The target is Immunity protein 26 from Streptococcus.

Target sequence: MVNKLANVREGEIFAIPLFLSDRSDLERFKKSDFSGENKKFAYCRIIKDLGGGGILIEVFTLIDGLSPEIEDIIQSGRLFPPIAINGLGIYKKRWPKVGQQEKYDCEIDSHFSQIQLVLPALPHEKPRLWQNGQEKFISFEESKDYEEWTVWLSSHLEKRIIESLKARGINI

Starting minibinder sequence: MTPEELEREIKRELRRYGKPFKRSAELQLNALRKLEDEEDLDELVEWFEASVRETRRELRERERAAQ

The predicted pose of the binder on its target:
Amino acid sequence: MVNKLANVREGEIFAIPLFLSDRSDLERFKKSDFSGENKKFAYCRIIKDLGGGGILIEVFTLIDGLSPEIEDIIQSGRLFPPIAINGLGIYKKRWPKVGQQEKYDCEIDSHFSQIQLVLPALPHEKPRLWQNGQEKFISFEESKDYEEWTVWLSSHLEKRIIESLKARGINI
Amino acid sequence: MTPEELEREIKRELRRYGKPFKRSAELQLNALRKLEDEEDLDELVEWFEASVRETRRELRERERAAQ
């Protein structure tokens, strides 16, 4: 089991700070690093630990402070299709926990069986579409329509969230 | 460590462990191809090292269970 360092549970919700671009050199984070007026967060929910495939999560569109209502997060919907992360941001407390959804079920709440990821081929191979624990080879043309199975680094995901919000007209 | 050195290390561990490390190696090599700055390299190295440790732990546990 890769990523056991984070020790996550399905349905846990973490805050993703959108203001840490200059603090990437910190080895560990403290509560005081997240306090302050106008500090904004995105949020993610843990869907499933895929082992060597990373931790499958979904990022929501709600942007708020550190104490949001969990139901408001969930009802805001996905910012982009589910993705995999490596868990180090959670382990280092760069992404603080804000709650746990009660009675979470990955199929009912997150539609796990519908989540699709494309592992891009190494040179000389076709890409593979992963869905619900199964893989099949697909063409390069088909692969363009799916989320890439890139295990996101913490800072990369934070940047992607900021850019996705800008594309929706929301400047952080 | 440089991106080229990390790539070599990932491939070395993949050759050593094979299937138990294959998915981690594939995803790490993909992330390495997308690397943008030095800070990201440090996180990728840390992820690589953690995944090798977990692979070794899993193999040791399987060996003990088979005895």
């Amino acid at each position: 089991m890769v990523n056991k360092l984070a020790n996550v549970r399905e349905g846990e919700i973490f805050a993703i700070p959108l203001f840490l671009s200059d603090r990437s050199d910190l080895e560990r984070f403290k509560k005081s690093d997240f306090s302050g007026e106008n500090k904004k967060f995105a949020y993610c929910r843990i869907i499933k630990d895929l082992g060597g495939g990373g931790i499958l999560i979904e990022v929501f569109t709600l942007i708020d402070g550190l104490s949001p209502e969990i139901e408001d997060i969930i009802q805001s919907g996905r910012l982009f299709p589910p993705i995999a992360i490596n868990g180090l941001g959670i382990y280092k407390k760069r992404w603080p926990k804000v709650g746990q959804q009660e009675k979470y079920d990955c199929e009912i709440d997150s539609h796990f069986s519908q989540i699709q990821l494309v592992l891009p081929a190494l040179p000389h191979e076709k890409p593979r579409l992963w869905q619900n624990g199964q893989e099949k080879f697909i063409s390069f043309e088909e692969s363009k329509d799916y989320e890439e199975w890139t295990v996101w680094l913490s800072s990369h995901l934070e940047k992607r969230i900021i850019e996705s919000l800008k594309a929706r007209g929301i400047n952080i | 460590m440089t991106p080229e050195e990390l790539e070599r290390e990932i491939k070395r561990e993949l050759r050593r462990y094979g299937k138990p490390f294959k998915r981690s190696a594939e995803l790490q090599l993909n992330a390495l191809r997308k690397l943008e700055d030095e800070e990201d390299l440090d996180e990728l190295v840390e992820w690589f090292e953690a995944s090798v440790r977990e692979t070794r732990r899993e193999l040791r546990e399987r060996e003990r269970a088979a005895q």

All structures and binding outcomes here are computed predictions, and experiments might show otherwise.

The takeaway for the first candidate, p.Leu27His/p.Asn30Gln/p.Ala50His, is that predicted binding improves greatly. On binder helix 2, His27 keeps leucine's packing against target Trp149 and Val151 and adds a hydrogen bond to the Trp149 backbone. Gln30 preserves asparagine's hydrogen bonds to target Glu148 and Thr150. On helix 3, His50 rests against target Val2 and Leu5, where alanine only grazed Leu5. No edit can be credited alone, and all three pass into the working design.

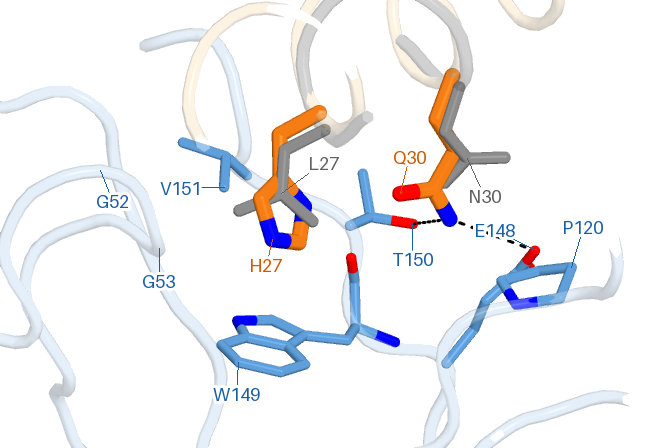
The p.Leu27His/p.Asn30Gln edits beside target Glu148, Trp149, Thr150 and Val151, with old side chains gray, new ones orange and target residues blue. Only one of the repeated predictions is pictured each time, with dashes for its possible hydrogen bonds; some don't hold up in repeat predictions, and the text doesn't count them.

Applied to the working design, p.Ser24Gly/p.Ala31Thr/p.Asp37Tyr is predicted to disfavor binding strongly. Binder Thr31 gains a hydrogen bond to the backbone of target Val151 and packs against Leu153. In the binder's loop, however, Tyr37 finds no lasting partner to replace aspartate's salt bridge with target Lys159. Gly24, as marginal a contact as serine was, may also destabilize helix 2. The candidate is set aside.

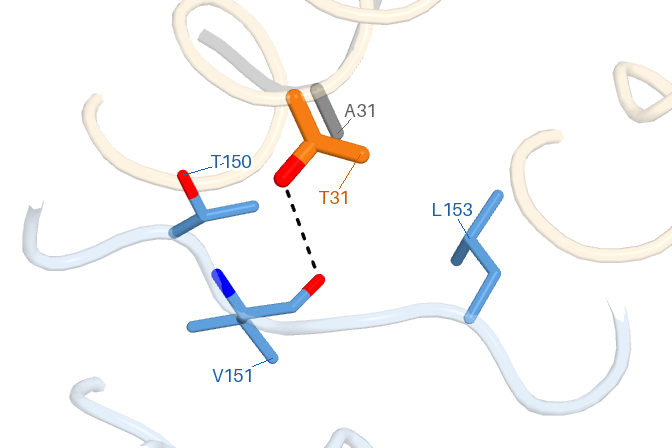
The p.Ala31Thr edit with target Thr150, Val151 and Leu153.

In the p.Gln30Met/p.Lys34Glu/p.Leu44Lys variant, modelled recognition of the target is poorer. Binder Met30 lies against target Pro120 and Thr150 but lacks glutamine's hydrogen bonds. The charge reversal at binder position 34 turns a salt bridge with target Glu148 into a pairing of like charges. These polar losses probably outweigh the new packing of binder Lys44 against target Leu153, and the edits are dropped.

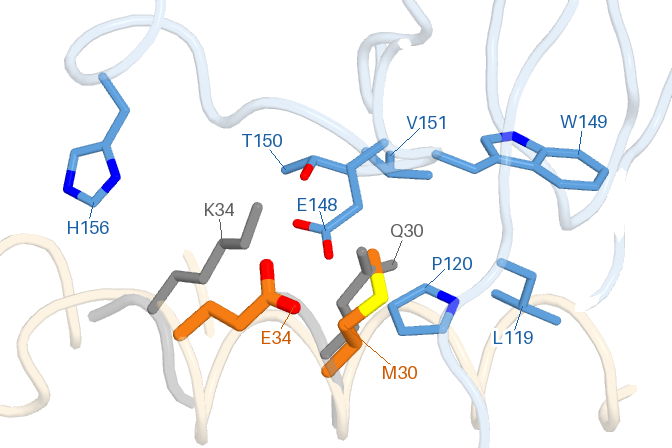
The p.Gln30Met/p.Lys34Glu edits near target Pro120, Glu148 and Thr150.

The p.His27Trp/p.Lys34Leu/p.Glu43Asn mutant looks like a large step backward in predicted binding. No reliable bound arrangement emerges, so only the old contacts offer clues. Tryptophan may be too bulky for histidine's place beside target Trp149 and Val151, and leucine cannot pair with target Glu148. Asparagine may be too short for glutamate's hydrogen bonds to target Asn86 and Ser154. The working design stands.

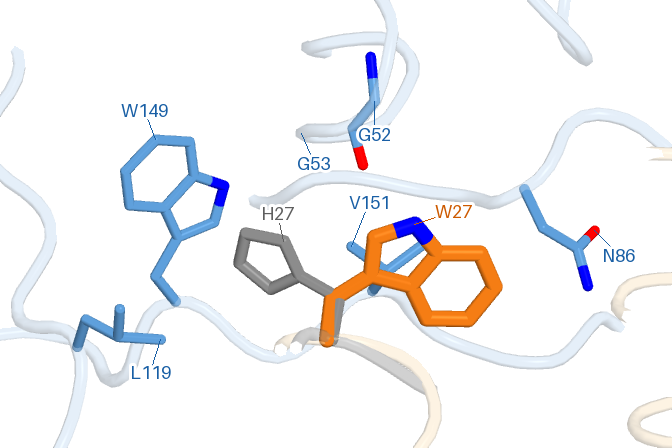
The p.His27Trp edit, laid onto the earlier design's pose, with target Gly53, Leu119, Trp149 and Val151.

Following p.Glu39Gln, the binder is expected to hold the target less tightly. In the binder's loop, Glu39 forms a salt bridge with target Arg94. Glutamine, similar in size but neutral, stays against target Ser24 and exchanges that bridge for a hydrogen bond to the backbone of target Arg23. The negative charge appears useful here, and glutamate is retained.

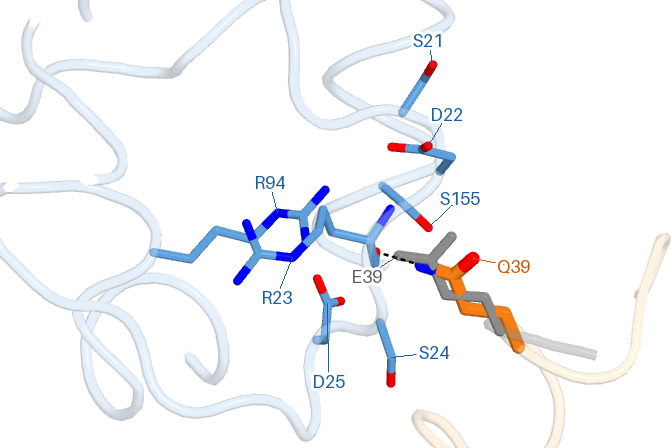
The p.Glu39Gln edit among target Arg23, Ser24, Arg94 and Ser155.

For p.Glu46Arg, the conclusion is that computed binding deteriorates sharply. Glu46, on binder helix 3, lies against target Leu88 and pairs with Lys92. Arginine pairs with target Glu27 instead, while neighboring binder Trp47 loses its packing against target Val2 and Leu153. A long cation near target Lys92 may disturb this whole patch, so the cost need not come from the missing salt bridge itself. The edit is discarded.

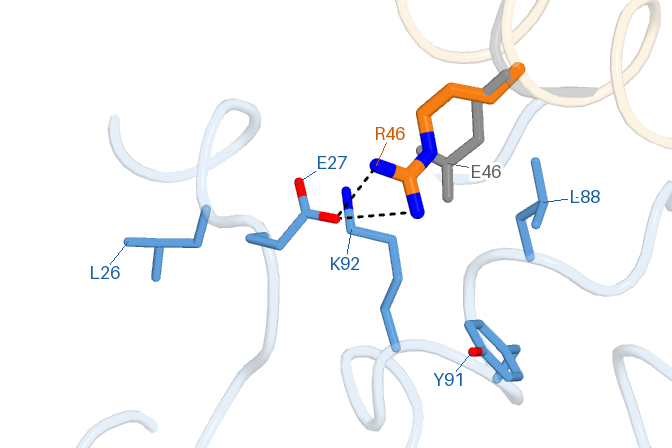
The p.Glu46Arg edit with target Glu27, Leu88 and Lys92.

Introduced into the working design, the reversion p.His27Leu strongly disfavors predicted binding. Leucine touches target Gly53, Trp149 and Val151 but offers no hydrogen bond to the Trp149 backbone, and binder Lys34 loses its bond to target Thr150. Its branched shape may fit this site poorly, with no polar contact to compensate. His27 stays, and this isolated comparison suggests that it contributed to the first candidate's gain.

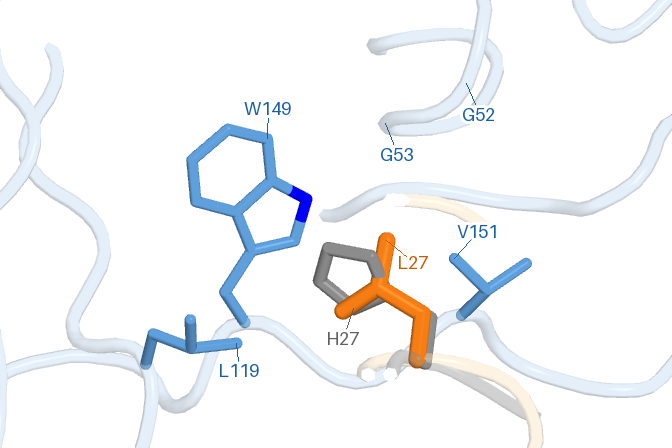
The p.His27Leu edit against target Gly53, Trp149 and Val151.

In the p.Glu39Val/p.His50Val/p.Ser51Phe variant, predicted recognition is much poorer. The binder cannot be placed on the target with confidence, leaving the cause uncertain. Val39 removes the charge that paired with target Arg94, and Val50 has less reach toward target Val2 and Leu5. Phe51 puts a large ring where serine only brushed target Val2. None of these edits is kept.

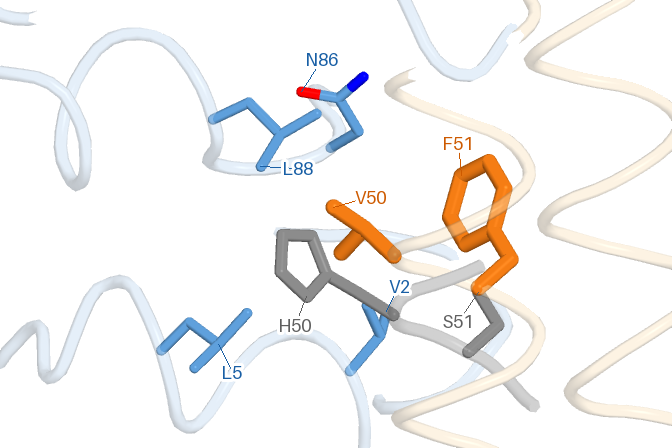
The p.His50Val/p.Ser51Phe edits, laid onto the earlier design's pose, with target Val2, Leu5, Asn86 and Leu88.

The p.Glu36Leu/p.Trp47Tyr/p.His50Phe mutant appears to be a step backward in modelled binding. Binder Leu36 gains packing against target His156. Tyr47 still meets target Asn86 and Val151 but loses tryptophan's contacts with Val2 and Leu153, while binder Phe50 keeps only target Leu5. The broader indole plausibly covers this largely nonpolar surface better, although the edits cannot be separated. The working design is unchanged.

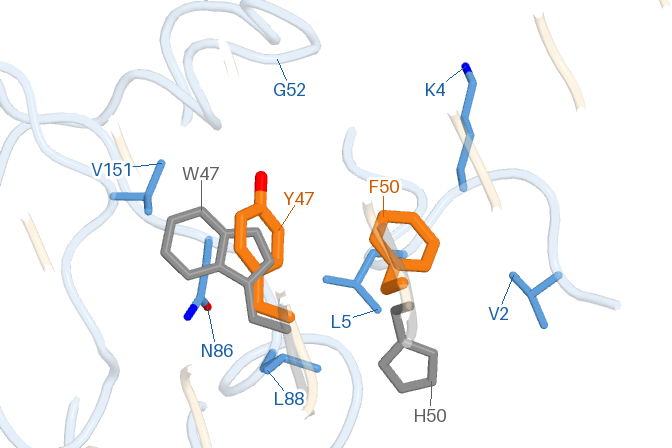
The p.Trp47Tyr/p.His50Phe edits beside target Val2, Leu5, Asn86 and Val151.

Following p.His27Met, the binder is predicted to bind more tightly. Methionine gives up histidine's hydrogen bond, but extends the packing from target Trp149 and Val151 to Gly53 and Leu119. Binder Gln30 now bonds to the backbone of target Trp149 in histidine's stead. A flexible, unbranched side chain seems to settle into this hydrophobic site as leucine cannot. Met27 enters the working design.

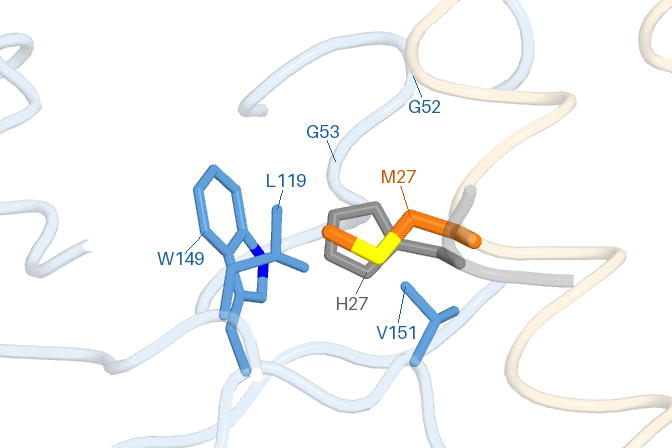
The p.His27Met edit among target Gly53, Leu119, Trp149 and Val151.

The upshot of p.Glu46Pro is that predicted binding holds steady. Proline only skims target Leu88, surrendering glutamate's packing against Leu26 and its salt bridge with Lys92. New contacts from the binder's loop, including a bridge from Glu36 to target Lys159, may compensate. Proline usually strains a helix, so the tolerance is not fully explained, but the bridge to target Lys92 seems dispensable. The working design keeps Glu46.

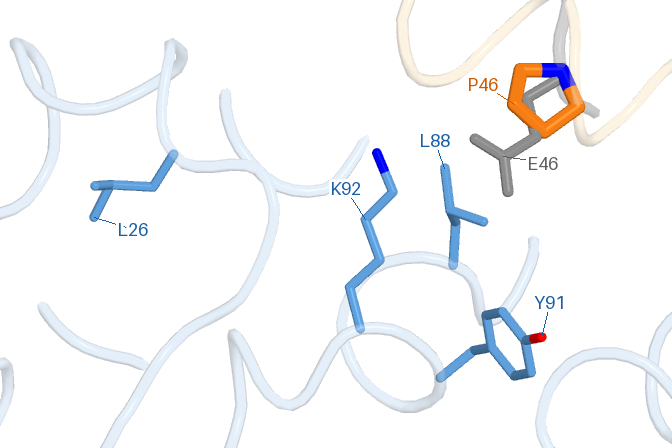
The p.Glu46Pro edit with target Leu26, Leu88 and Lys92.

Applied to the working design, p.Met27Gln/p.Asp40Glu/p.His50Ala heavily disfavors computed binding. Binder Gln27 hydrogen-bonds to the backbone of target Trp149 and Val151 but loses methionine's packing against Gly53 and Leu119. Binder Ala50 no longer reaches target Leu5. Although Glu40 gains contacts with target Leu153, His156 and Lys159, the new interactions apparently cannot repay the lost packing. The candidate is set aside.

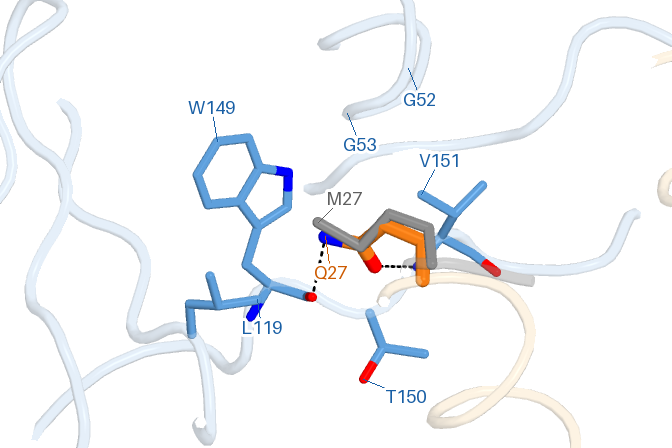
The p.Met27Gln edit near target Gly53, Leu119, Trp149 and Val151.

In the p.Arg23Asp/p.Met27Gln/p.His50Phe variant, recognition is predicted to be far poorer. Binder Arg23 lies across target Gly52, Gly53 and Trp149 and pairs with Glu135, whereas the short, acidic aspartate meets only target Met1. The binder shifts, with Gln27 bonding to the backbone of target Gly52 and Phe50 reaching target Tyr91. Binder Gln30 and Lys34 lose their hydrogen bonds to target Thr150, suggesting that helix 2 has slipped from its seat. The edits are not adopted.

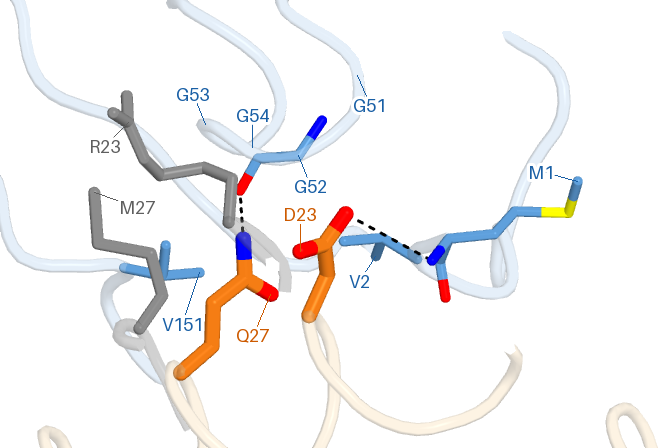
The p.Arg23Asp/p.Met27Gln edits with target Met1, Gly52, Gly53 and Val151.

The p.Lys34Arg/p.Glu54Pro/p.Glu58Ala mutant looks like a setback for predicted binding. The contacts do little to explain it: binder Arg34 reproduces lysine's interactions with target Glu148 and Thr150, and Ala58 still touches target Met1. Binder position 54 scarcely meets the target before or after, but proline lacks a backbone hydrogen-bond donor and could distort helix 3. The working design stays as it is.

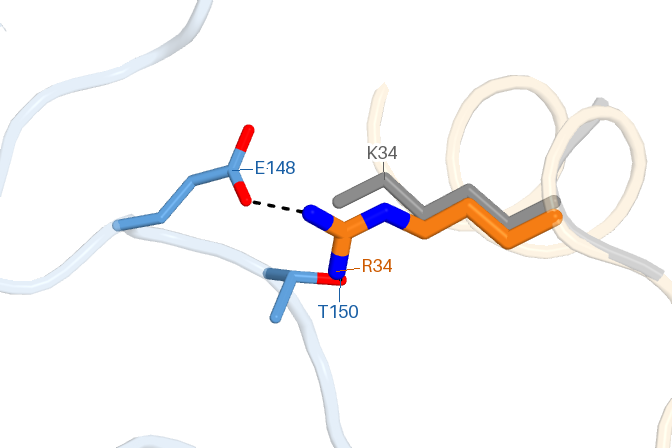
The p.Lys34Arg edit beside target Glu148 and Thr150.

Following p.Met27His/p.Gln30His/p.Glu49Arg, the binder is expected to bind about as tightly as the working design. Binder His27 loses target Leu119 but recovers the bond to the Trp149 backbone. His30 exchanges glutamine's partners for packing against target Pro120 and a hydrogen bond to Glu148, while binder position 49 remains unengaged. Since histidine alone trails methionine at position 27, the accompanying edits may make up the difference. None is carried forward.

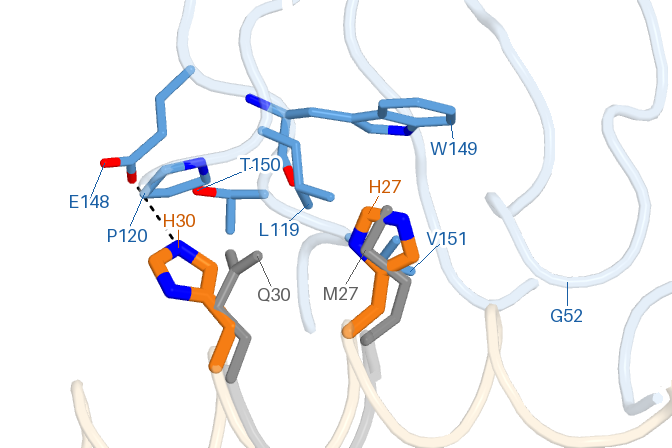
The p.Met27His/p.Gln30His edits among target Leu119, Pro120, Glu148 and Trp149.

The takeaway for p.Ser24Val/p.Glu43Arg/p.Glu46Leu is that predicted binding deteriorates severely. No dependable complex is obtained. Binder Glu43 normally hydrogen-bonds to target Asn86 and the Ser154 backbone while lying against Leu88 and Leu153. Arginine, a bulkier hydrogen-bond donor, probably cannot take over that role, despite the nearby target Asp25. Binder Val24, less suited to a helix, and Leu46, unable to pair with target Lys92, may also contribute. The candidate is discarded.

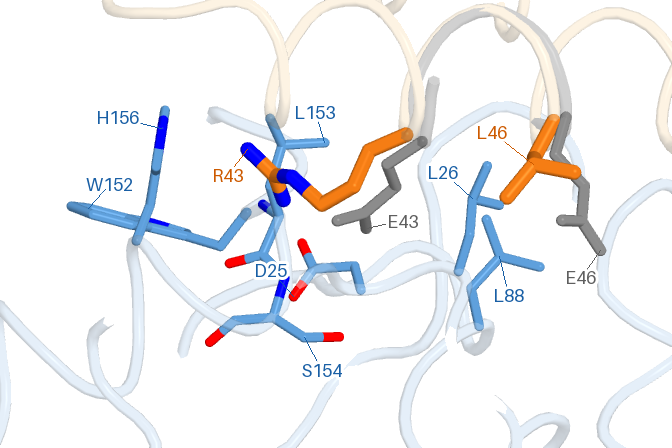
The p.Glu43Arg/p.Glu46Leu edits, laid onto the earlier design's pose, with target Asp25, Leu88, Leu153 and Ser154.

The best design overall carries p.Leu27Met/p.Asn30Gln/p.Ala50His relative to the start. Its predicted binding is far better, and its interface is modelled with confidence.

Final sequence: MTPEELEREIKRELRRYGKPFKRSAEMQLQALRKLEDEEDLDELVEWFEHSVRETRRELRERERAAQ

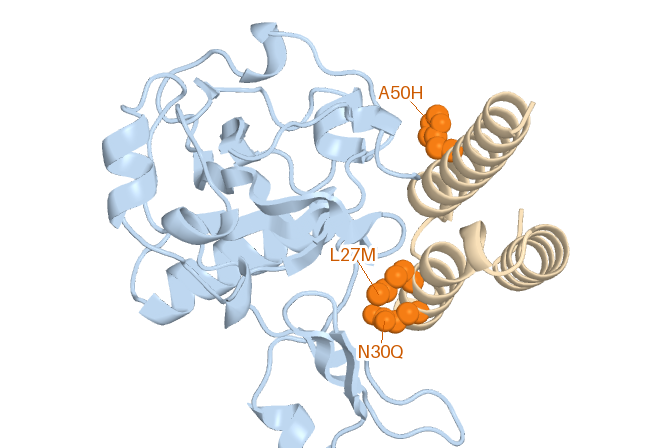
The whole final complex, with the target pale blue, the binder pale orange and side chains that differ from the start as orange spheres.

On binder helix 2, the predictions favor a flexible hydrophobic residue at position 27, against target Gly53, Leu119, Trp149 and Val151. Single edits put methionine first, histidine next and leucine far behind. Combined edits point, less directly, to Arg23 facing target Glu135, a hydrogen-bonding residue at 30 beside target Glu148 to Thr150, and a positive charge at 34 facing target Glu148.

In the binder's loop, the predictions prefer glutamate to glutamine at 39. On helix 3 they favor Glu43 for hydrogen bonds to target Asn86 and Ser154, the broad ring of Trp47 over target Val151 and Leu153, and His50 against target Leu5, though none was tested alone. Binder position 46 can forgo its salt bridge but should avoid arginine. Other changes to avoid, judging from combined edits, are acids at 23 or 34, tryptophan or glutamine at 27, replacement of Glu43, and small side chains at 50.